The target is an HTH (helix-turn-helix) domain-containing protein from Clostridium chauvoei, possibly only one domain of it; such domains commonly bind DNA. The binder is a 79-residue minibinder. Every structure, contact and outcome below was computed by a structure prediction model, and none was measured in an assay.

Target sequence: MTGRVLIILRILSDKKIHTLEELSYKSEIPSSTIRRYINSFKDFGVEIESTRGPYGGYILKKFYYM

Starting binder sequence: QSERRRRLLAELEAVWNAGLSDDEAARKIAAVLRRDSPALAAFKRRFALPPGADLVESVRLYVEVRRNAVENGQLVPVQ

In silico complex, binder last:
């Protein structure tokens, strides 16, 4: 058993845009939970860019070394 | 304390610079975290580790994410 946040970050670490639905299917984590995690990432040194629209999603921009 | 934190960061830096496989780096970083309770607690909080999570497996994922960030030019040091 491992941390759900780390699973999401691993999927995002390919430098590609991922939709919330795609993140949910790949991680088996509910979309609402993923959205909550992403909203908290700024507090923990992870910058995710969100883009709106039919081709939008989430993309990892910066990962701060702890 | 500043000295403890500096020593911790130096030990972690040595692991990152050792050219280890992801598995070897994960084991060594997990060992460092186990010896430093505040660092371990911060790691667990940052990544929302559930109770009973396998630390080495969790650190293994962190190693992958960090190394990908380095490769992609996305890693930013926090000072």
């Amino acid at each position: 058993m491992t941390g759900r946040v780390l699973i999401i970050l691993r999927i995002l670490s390919d430098k590609k845009i991922h939709t919330l639905e795609e993140l949910s299917y790949k991680s088996e984590i509910p979309s609402s939970t993923i959205r909550r995690y992403i909203n908290s990432f700024k507090d923990f040194g992870v910058e995710i860019e969100s883009t709106r629209g039919p081709y939008g999603g989430y993309i990892l921009k910066k990962f701060y070394y702890m | 304390q500043s000295e403890r934190r500096r020593r911790l960061l130096a030990e972690l830096e040595a692991v990152w610079n050792a050219g280890l496989s992801d598995d070897e780096a994960a084991r060594k970083i997990a060992a460092v975290l186990r010896r430093d309770s505040p660092a371990l607690a911060a790691f667990k909080r940052r990544f929302a580790l559930p109770p009973g999570a396998d630390l080495v497996e969790s650190v293994r994922l962190y190693v992958e994410v960090r190394r990908n960030a380095v490769e992609n030019g996305q890693l930013v040091p926090v000072q």

The site on the target combines three surfaces. Its first helix offers greasy Leu6 and Leu9 beside charged Arg10, with polar Ser13 at the far end. The loop before it, Met1 to Gly3, exposes backbone. The closing strands, Leu60 to Tyr65, add Phe63, two tyrosines and an open strand edge. In the starting design, the binder's helix 3 placed Arg46 and Phe47 here, its helix 4 ran from Ser58 to Asn72, and its tail paired with the target's strand through Gln74 and Val76. Each design below was compared with the best so far, called the baseline.

The first design carried F47L and R66F. On the binder's helix 3, Phe47 filled a pocket formed by the target's Leu6, Leu9 and Phe63; Arg66, on helix 4, only grazed Phe63 and Tyr65. The pair was predicted to bind much more weakly, so the baseline stayed as it was. The model settled on no reliable placement, leaving no new contacts to read. Leucine is smaller than phenylalanine and lacks its ring, which may have mattered, but the two edits were not separated.

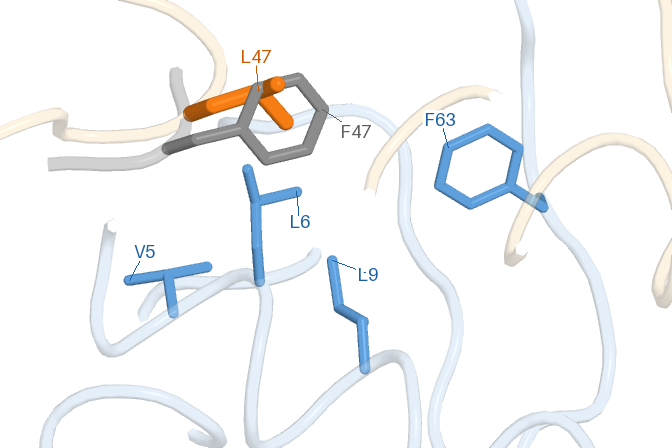
F47L, with the old side chain in gray, the new one in orange and the target's Val5, Leu6, Leu9 and Phe63 in blue. In every panel, a dashed line is a polar contact in that particular model; the description keeps to bonds found in a majority of the models.

The next design joined S58N to P77R. Ser58, at the start of helix 4, hydrogen-bonded to the target's Thr2, while Pro77 in the tail lightly touched Tyr64 and Tyr65. This design was predicted to bind much more tightly and became the baseline, with both edits carried forward. Asn58 now reached the backbone of Met1 and Gly3 and lay against Thr2 and Leu6; Arg77 made only slight contact with Tyr65. Asparagine's larger polar side chain probably suited the exposed loop, though the share owed to P77R is unknown.

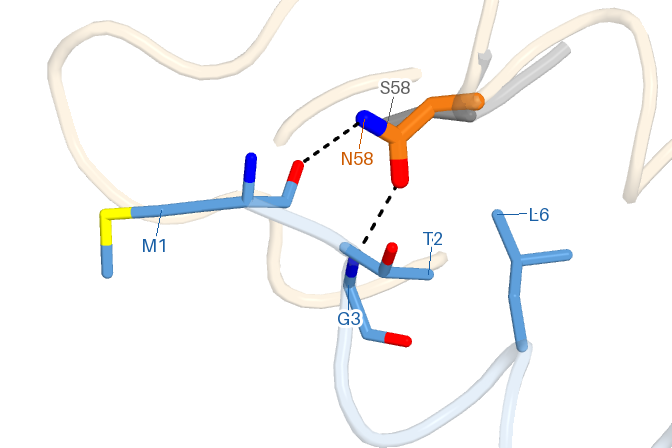
S58N beside the target's Met1, Thr2, Gly3 and Leu6.

L61Y and Y62I came together on helix 4. Leu61 rested on the target's Leu6 and Arg10, and its neighbor Tyr62 on Phe63. The design was expected to bind much more weakly, and the baseline was kept. With no dependable pose, the contacts cannot explain the drop. One possibility is that the bulkier tyrosine was hard to fit where leucine had been.

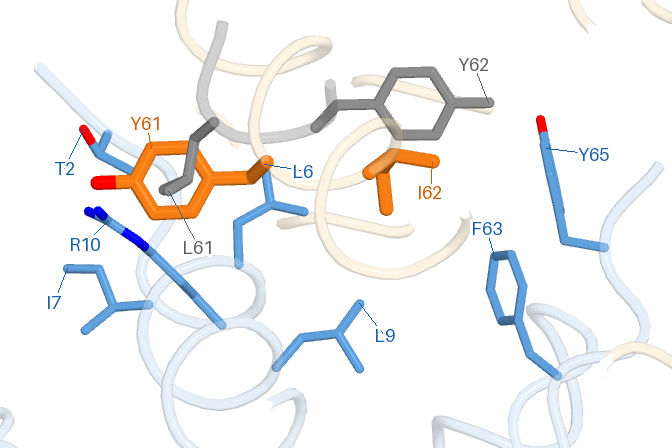
L61Y and Y62I, with the target's Leu6, Arg10 and Phe63 among the residues drawn.

Another design had E13R on helix 1 and A53K in the loop before helix 4. Glu13 had brushed the target's Tyr65, and Ala53 its Met1. Together the edits were predicted to hurt binding, and neither was kept. Both new side chains lacked steady contact with the target. The binder's Leu9 and Leu12 gained contact with Met66, yet Trp16 exchanged its bond to Tyr65 for one to Met66's backbone. These shifts do not clearly explain the loss.

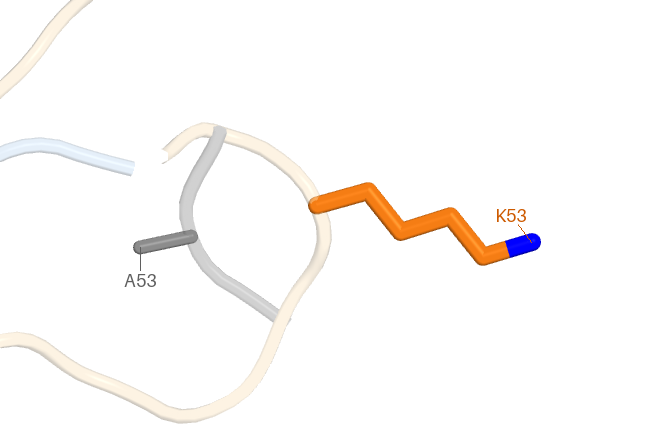
A53K, with the old binder laid onto the new pose and no target residue close enough to be drawn.

R46K and N58A removed reach from two positions at once. Arg46, on helix 3, hydrogen-bonded to the backbone of the target's Phe44, Gly45 and Tyr64 and lay along Phe44 and Phe63. Asn58 held the backbone of Met1 and Gly3. The model expected much weaker binding, leaving the baseline unchanged. Lys46 kept only faint contact with Phe44 and Tyr64, and Ala58 only with Leu6. Alanine's side chain cannot hydrogen-bond, and lysine did not replace the arginine's bonds; both losses probably contributed.

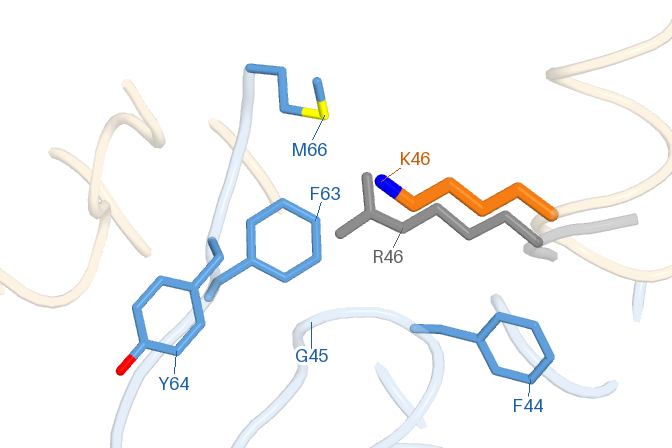
R46K near the target's Phe44, Gly45, Phe63 and Tyr64.

Four edits arrived together in L12I, R45H, A48I and Y62Q. Leu12 and Arg45 made slight contact with the target's Tyr65 and Phe44, respectively. Ala48, in the loop after helix 3, sat on Tyr37, and Tyr62 on Phe63. Binding was predicted to be much weaker, so the baseline held. No trustworthy pose emerged, and blame cannot be divided among the four. Replacing tyrosine with glutamine does remove an aromatic ring beside Phe63, a plausible part of the cost.

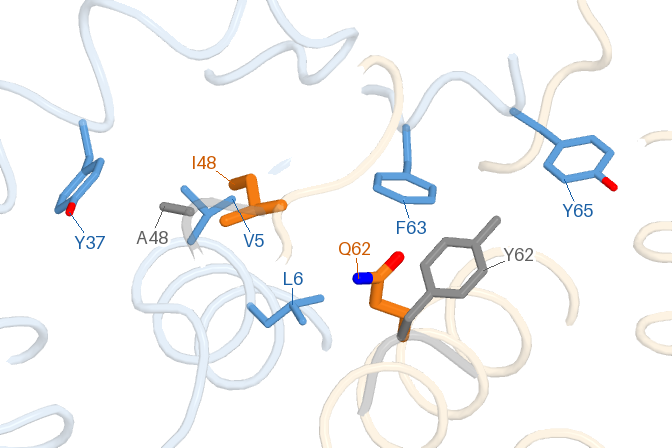
A48I and Y62Q, with the variant laid onto the earlier pose and the target's Tyr37 and Phe63 among the residues drawn.

Position 48 changed again in A48R, this time with Q74I. Ala48 still touched the target's Tyr37; Gln74, in the tail, bonded to Leu60's backbone, covered Leu60 and Lys61, and paired backbone to backbone with Phe63. The combination was predicted to bind more tightly, and both edits entered the baseline. Arg48 touched Val5 as well as Tyr37. Ile74 lost the side-chain bond but kept the backbone pairing and added contact with Lys15. Arginine's greater length likely helped it cover more of the target, though the gain belongs to the pair.

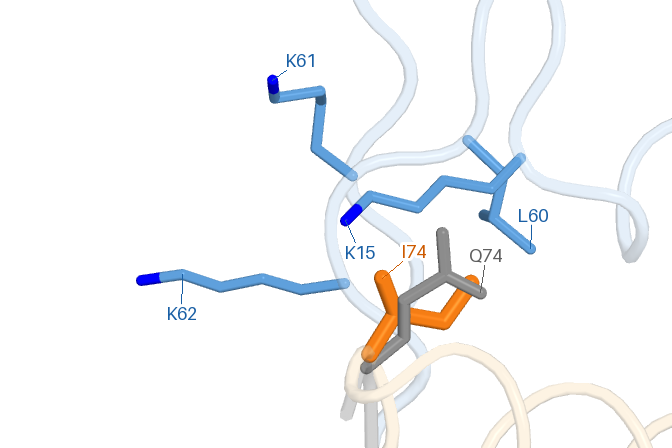
Q74I beside the target's Lys15, Leu60, Lys61 and Lys62.

N58L and V76T altered the loop contact and the strand. Asn58 bonded to the backbone of the target's Met1 and Gly3; Val76 covered Lys62 and Tyr64 while its own backbone paired with Phe63 and Tyr65. The design was predicted to bind more weakly, and the baseline remained. Leu58 only skimmed Thr2, Gly3 and Leu6. Thr76 kept the strand pairing but lost Lys62. Leucine's nonpolar side chain could not replace asparagine's hydrogen bonds, a likely contributor.

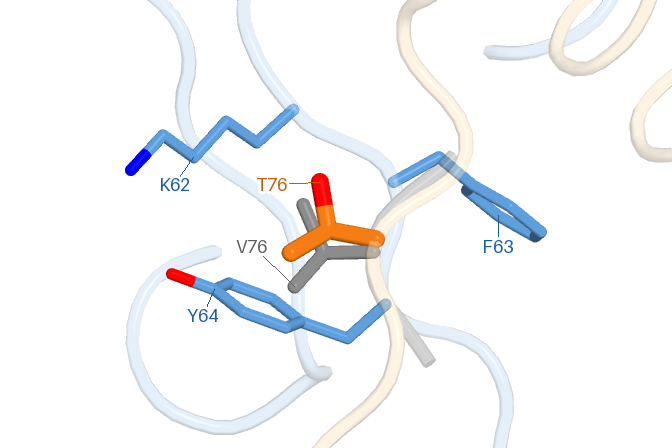
V76T against the target's Lys62, Phe63 and Tyr64.

A53F was paired with N72Y, near the end of helix 4. Ala53 barely met the target's Met1, whereas Asn72 bonded to Ser13's backbone and covered Lys15. This design, too, was expected to bind more weakly and was set aside. Phe53 gained nothing beyond the same faint touch. Tyr72 lay on Asp14 and Lys15 without the bond to Ser13, so its added surface apparently did not make up for that loss.

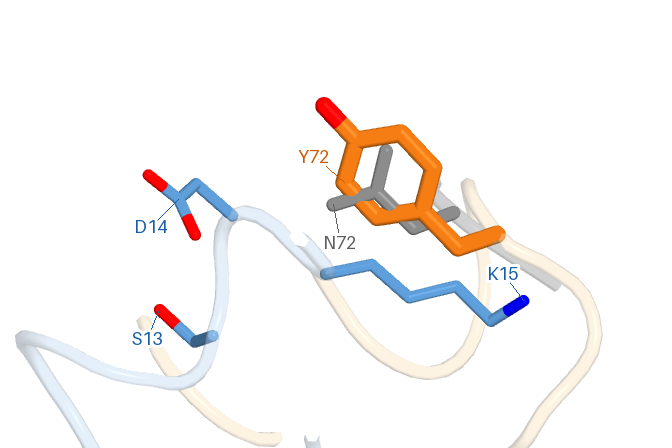
N72Y by the target's Ser13, Asp14 and Lys15.

L61V and V76L swapped one greasy side chain for another at two sites. Leu61 rested on the target's Leu6, Ile7 and Arg10; Val76 covered Lys62 and Tyr64 within the paired strand. Predicted binding was essentially unchanged, so the baseline was not replaced. Val61 gave up Ile7 but touched Thr2, and Leu76 retained all of valine's contacts. Similar greasy character probably explains the tolerance, although opposing effects could have canceled.

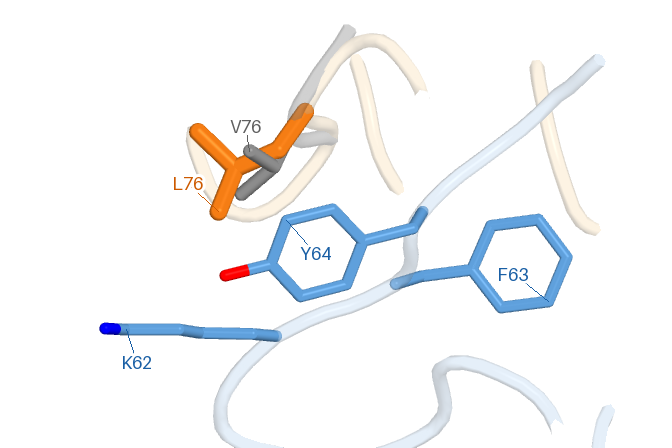
V76L with the target's Lys62, Phe63 and Tyr64.

F47L returned, now with L61Y. Phe47 still filled the pocket of Leu6, Leu9 and Phe63 on the target, and Leu61 still met Leu6, Ile7 and Arg10. The prediction was much weaker binding, and the baseline stood. Leu47 had only slight contact with Leu6 and Phe44, while Tyr61 touched the same three residues as before. Arg46 also lost its bonds to the backbone of Phe44 and Gly45. The smaller side chain at 47 is the likelier culprit, though the edits were not tested apart.

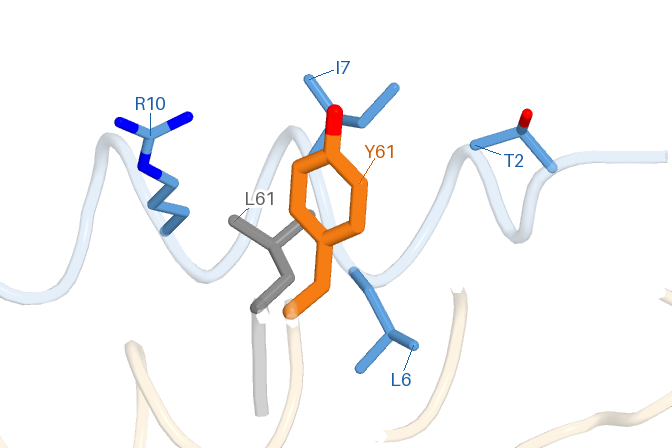
L61Y beside the target's Leu6, Ile7 and Arg10, with Thr2 also drawn.

F47L also appeared with R46W. Arg46 bonded to the backbone of the target's Phe44, Gly45 and Tyr64, next to Phe47 in its pocket. Together they were predicted to bind more weakly, and the baseline was retained. Trp46 covered Leu9, Phe44 and Val46, but the arginine's hydrogen bonds were gone. Leu47 paired through its backbone with Arg4 and Val5 and touched Val5 and Leu6, missing Leu9 and Phe63. Added aromatic surface seemingly did not offset those losses.

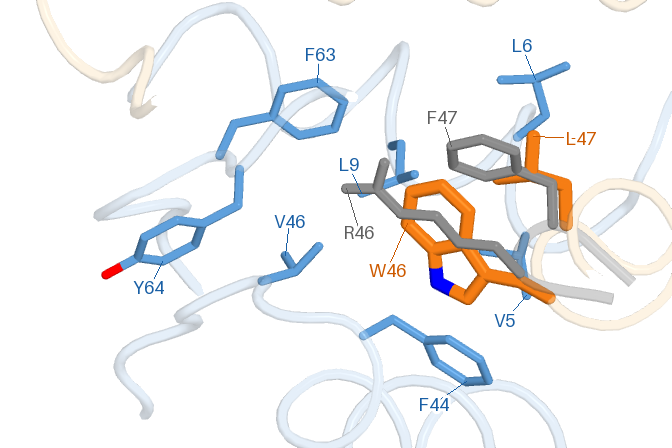
R46W and F47L, with the target's Leu6, Leu9, Phe44 and Phe63 among the residues drawn.

E64Y and N72V both fell on helix 4. Glu64 formed a salt bridge with the target's Arg10, and Asn72 bonded to Ser13's backbone while covering Lys15. The design was predicted to bind much more weakly, and the baseline carried on. No reliable pose was available. Tyrosine lacks glutamate's negative charge and valine's side chain cannot hydrogen-bond, so either change could have contributed.

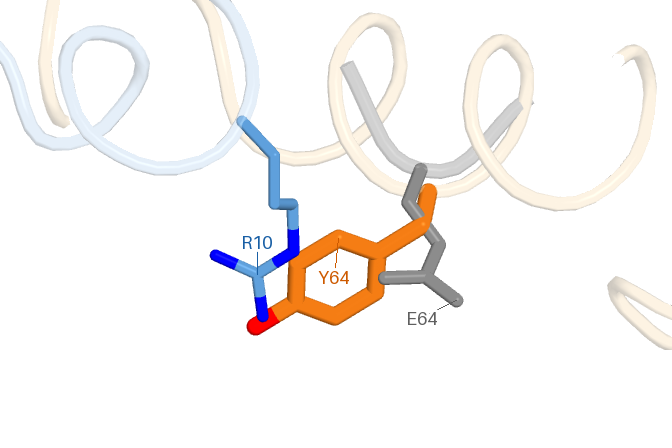
E64Y facing the target's Arg10, with the variant laid onto the earlier pose.

A set of four combined P38E, A69L, V70A and I74Q. Pro38 and Val70 had no steady target contact. Ala69, on helix 4, sat on the target's Phe63, and Ile74 covered Lys15, Leu60 and Lys61. The set was predicted to bind more tightly, and all four edits joined the baseline. Leu69 spread across Ser13, Leu60 and Phe63. Gln74 regained its bond to Leu60's backbone and kept the pairing with Phe63, while residues 38 and 70 remained without steady contact. Leucine's larger greasy surface likely helped, but no edit was isolated.

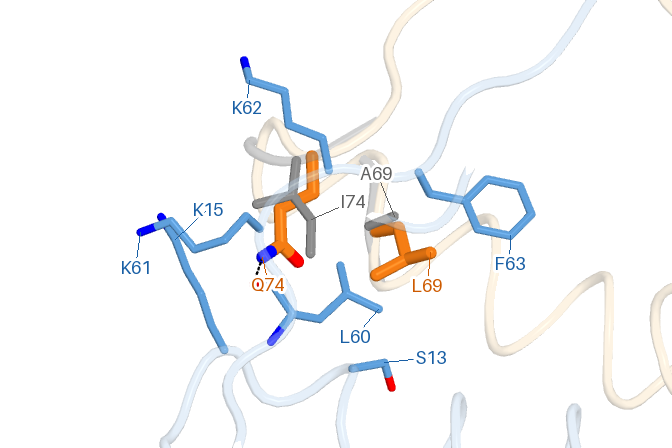
I74Q and A69L, with the target's Ser13, Leu60, Lys61 and Phe63 among the residues drawn.

R46V, P50Q, V65I and L69S followed as a group. Arg46 bonded to the backbone of the target's Phe44 and Tyr64; Pro50 touched Met1, Val65 met Leu9 and Arg10, and Leu69 covered Ser13, Leu60 and Phe63. Much weaker binding was expected, so none was adopted. Val46 kept only Phe44, and Ser69 faintly touched its old partners. Gln50 still met Met1, and Ile65 even added Leu6 and Phe63. Shrinking 46 and 69 probably cost more than isoleucine returned.

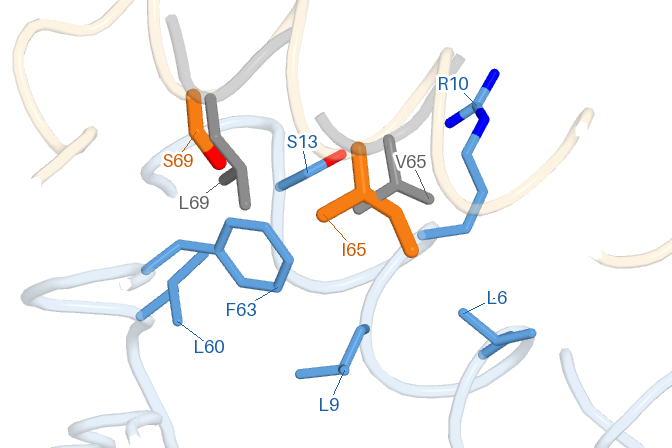
V65I and L69S, with the target's Leu6, Leu9, Leu60 and Phe63 among the residues drawn.

L49E, P50L, N58S and N72H changed both ends of the helix 4 contact. Leu49 lay on the target's Gly3 and Pro50 on Met1. Asn58 bonded to the backbone of Met1 and Gly3; Asn72 bonded to Ser13's backbone and, through its own backbone, to Lys15. The group was predicted to bind much more weakly, leaving the baseline in place. Ser58 slightly touched Leu6, His72 kept only Lys15, Glu49 made faint contacts, and Leu50 added Thr2. The lost hydrogen bonds at 58 and 72 are a reasonable partial explanation.

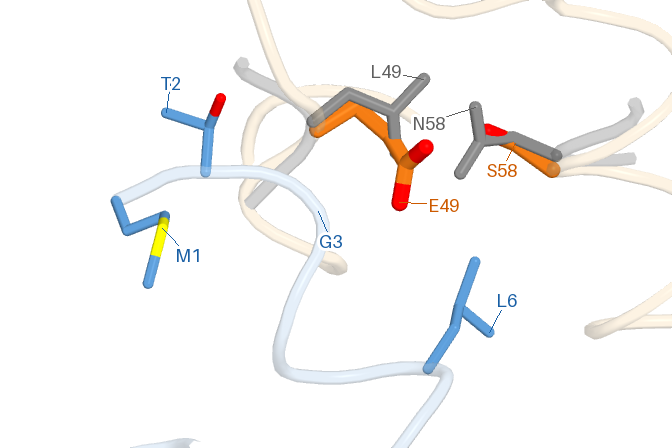
N58S and L49E near the target's Met1, Thr2, Gly3 and Leu6.

R5G on helix 1 was combined with E64K on helix 4. Arg5 lay against the target's Met66, and Glu64 held its salt bridge with Arg10. Binding was predicted to be about as tight as before, and the baseline was left alone. Gly5 lost steady contact and Lys64 only grazed Arg10. Two positive charges should not attract, so the near-neutral result is not explained by these contacts; Phe47's added contact with Val5 may have compensated.

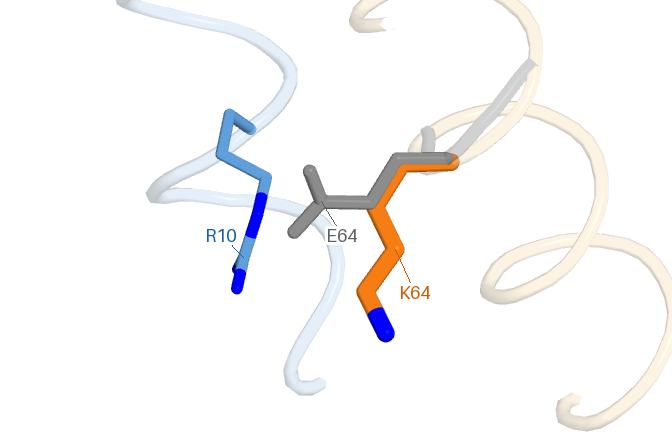
E64K opposite the target's Arg10.

R5D, Y62W, N68H and L75F were introduced together. Arg5 touched the target's Met66; Tyr62 covered Leu6 and Phe63; Asn68 hydrogen-bonded to Ser13; and Leu75, in the tail strand, lay on Phe63 and Tyr65. The model predicted much weaker binding, and the baseline was unaffected. It offered no dependable pose, so the loss cannot be assigned to any one edit. The larger rings at 62 and 75 may have been difficult to accommodate.

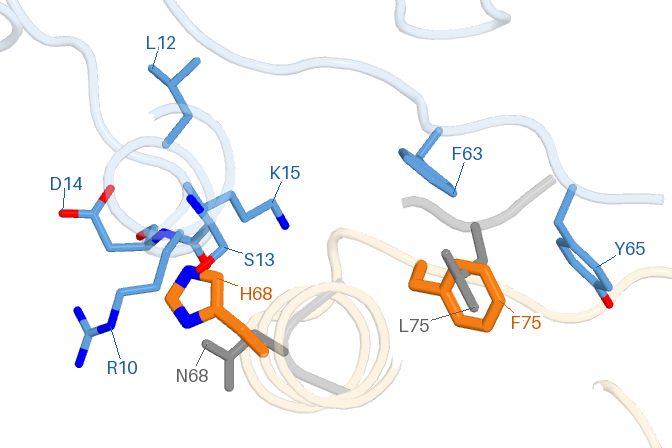
N68H and L75F, with the variant laid onto the earlier pose and the target's Ser13, Phe63 and Tyr65 among the residues drawn.

F47I and N72H formed another pair. Phe47 met the target's Leu6, Leu9 and Phe63 and paired backbone to backbone with Val5. Asn72 bonded to Ser13's backbone, with its own backbone bonded to Lys15. The pair was expected to bind much more weakly, and the baseline remained. Ile47 retained only Leu6; His72 touched Asp14 and Lys15 without either hydrogen bond. Isoleucine's lack of an aromatic ring probably left the pocket less well filled.

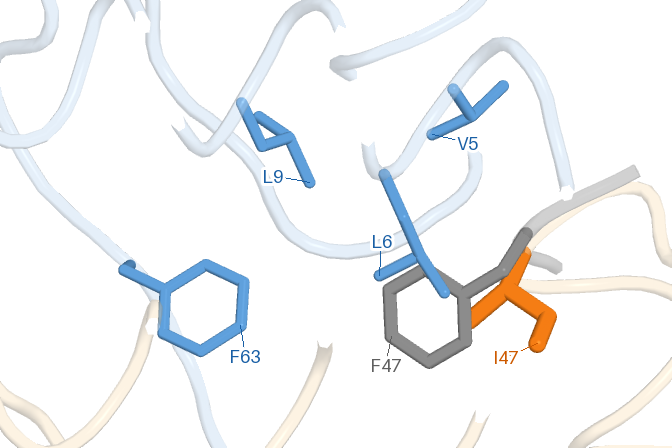
F47I in the pocket near the target's Val5, Leu6, Leu9 and Phe63.

The best design overall was therefore the one that brought in P38E, A69L, V70A and I74Q, on top of S58N, P77R and A48R. It was predicted to bind much more tightly than the starting design, with a confident interface. Position 74 was back to its original glutamine.

Final binder sequence: QSERRRRLLAELEAVWNAGLSDDEAARKIAAVLRRDSEALAAFKRRFRLPPGADLVENVRLYVEVRRNLAENGQLVRVQ

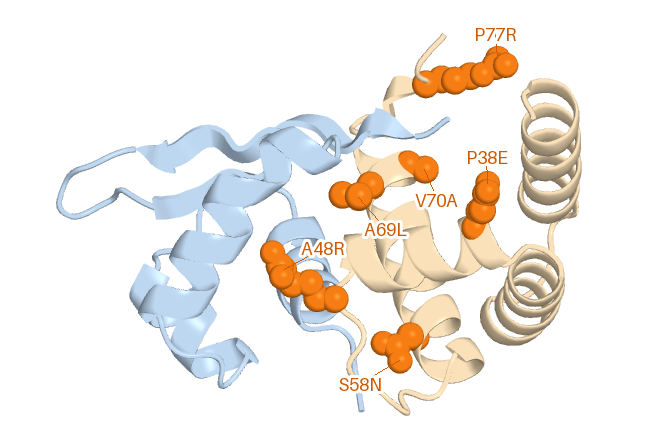
The whole final complex, with the target in pale blue, the binder in pale orange and the side chains that differ from the start as orange spheres.

For this target, the predictions favor a large aromatic at 47 to fill the pocket of Leu6, Leu9 and Phe63: every design with leucine or isoleucine there did worse, though always alongside another edit. They favor arginine at 46, where lysine, tryptophan and valine all appeared in weaker designs. Asparagine suits 58, facing the backbone of Met1 and Gly3; alanine, leucine and a return to serine accompanied losses. Asparagine also looks best at 72, beside Ser13 and Lys15, since tyrosine, valine and histidine came with weaker predictions.

Elsewhere the evidence is looser. Position 61 seems to want a modest greasy side chain: valine was tolerated in its pair, while tyrosine twice came with large losses. Leucine at 69 and arginine at 48 arrived in improved sets, and tyrosine at 62 is safest kept. At 76, valine or leucine appears preferable to threonine. At 74, both glutamine and isoleucine appeared in improved designs, so the strand pairing may matter more than the side chain. Glutamate at 64 pairs sensibly with Arg10, yet lysine was tolerated alongside R5G, so that salt bridge may not be essential. Above all, the predictions advise against shrinking the greasy contacts at 47 and 69, or giving up the hydrogen bonds at 46, 58 and 72 for extra bulk.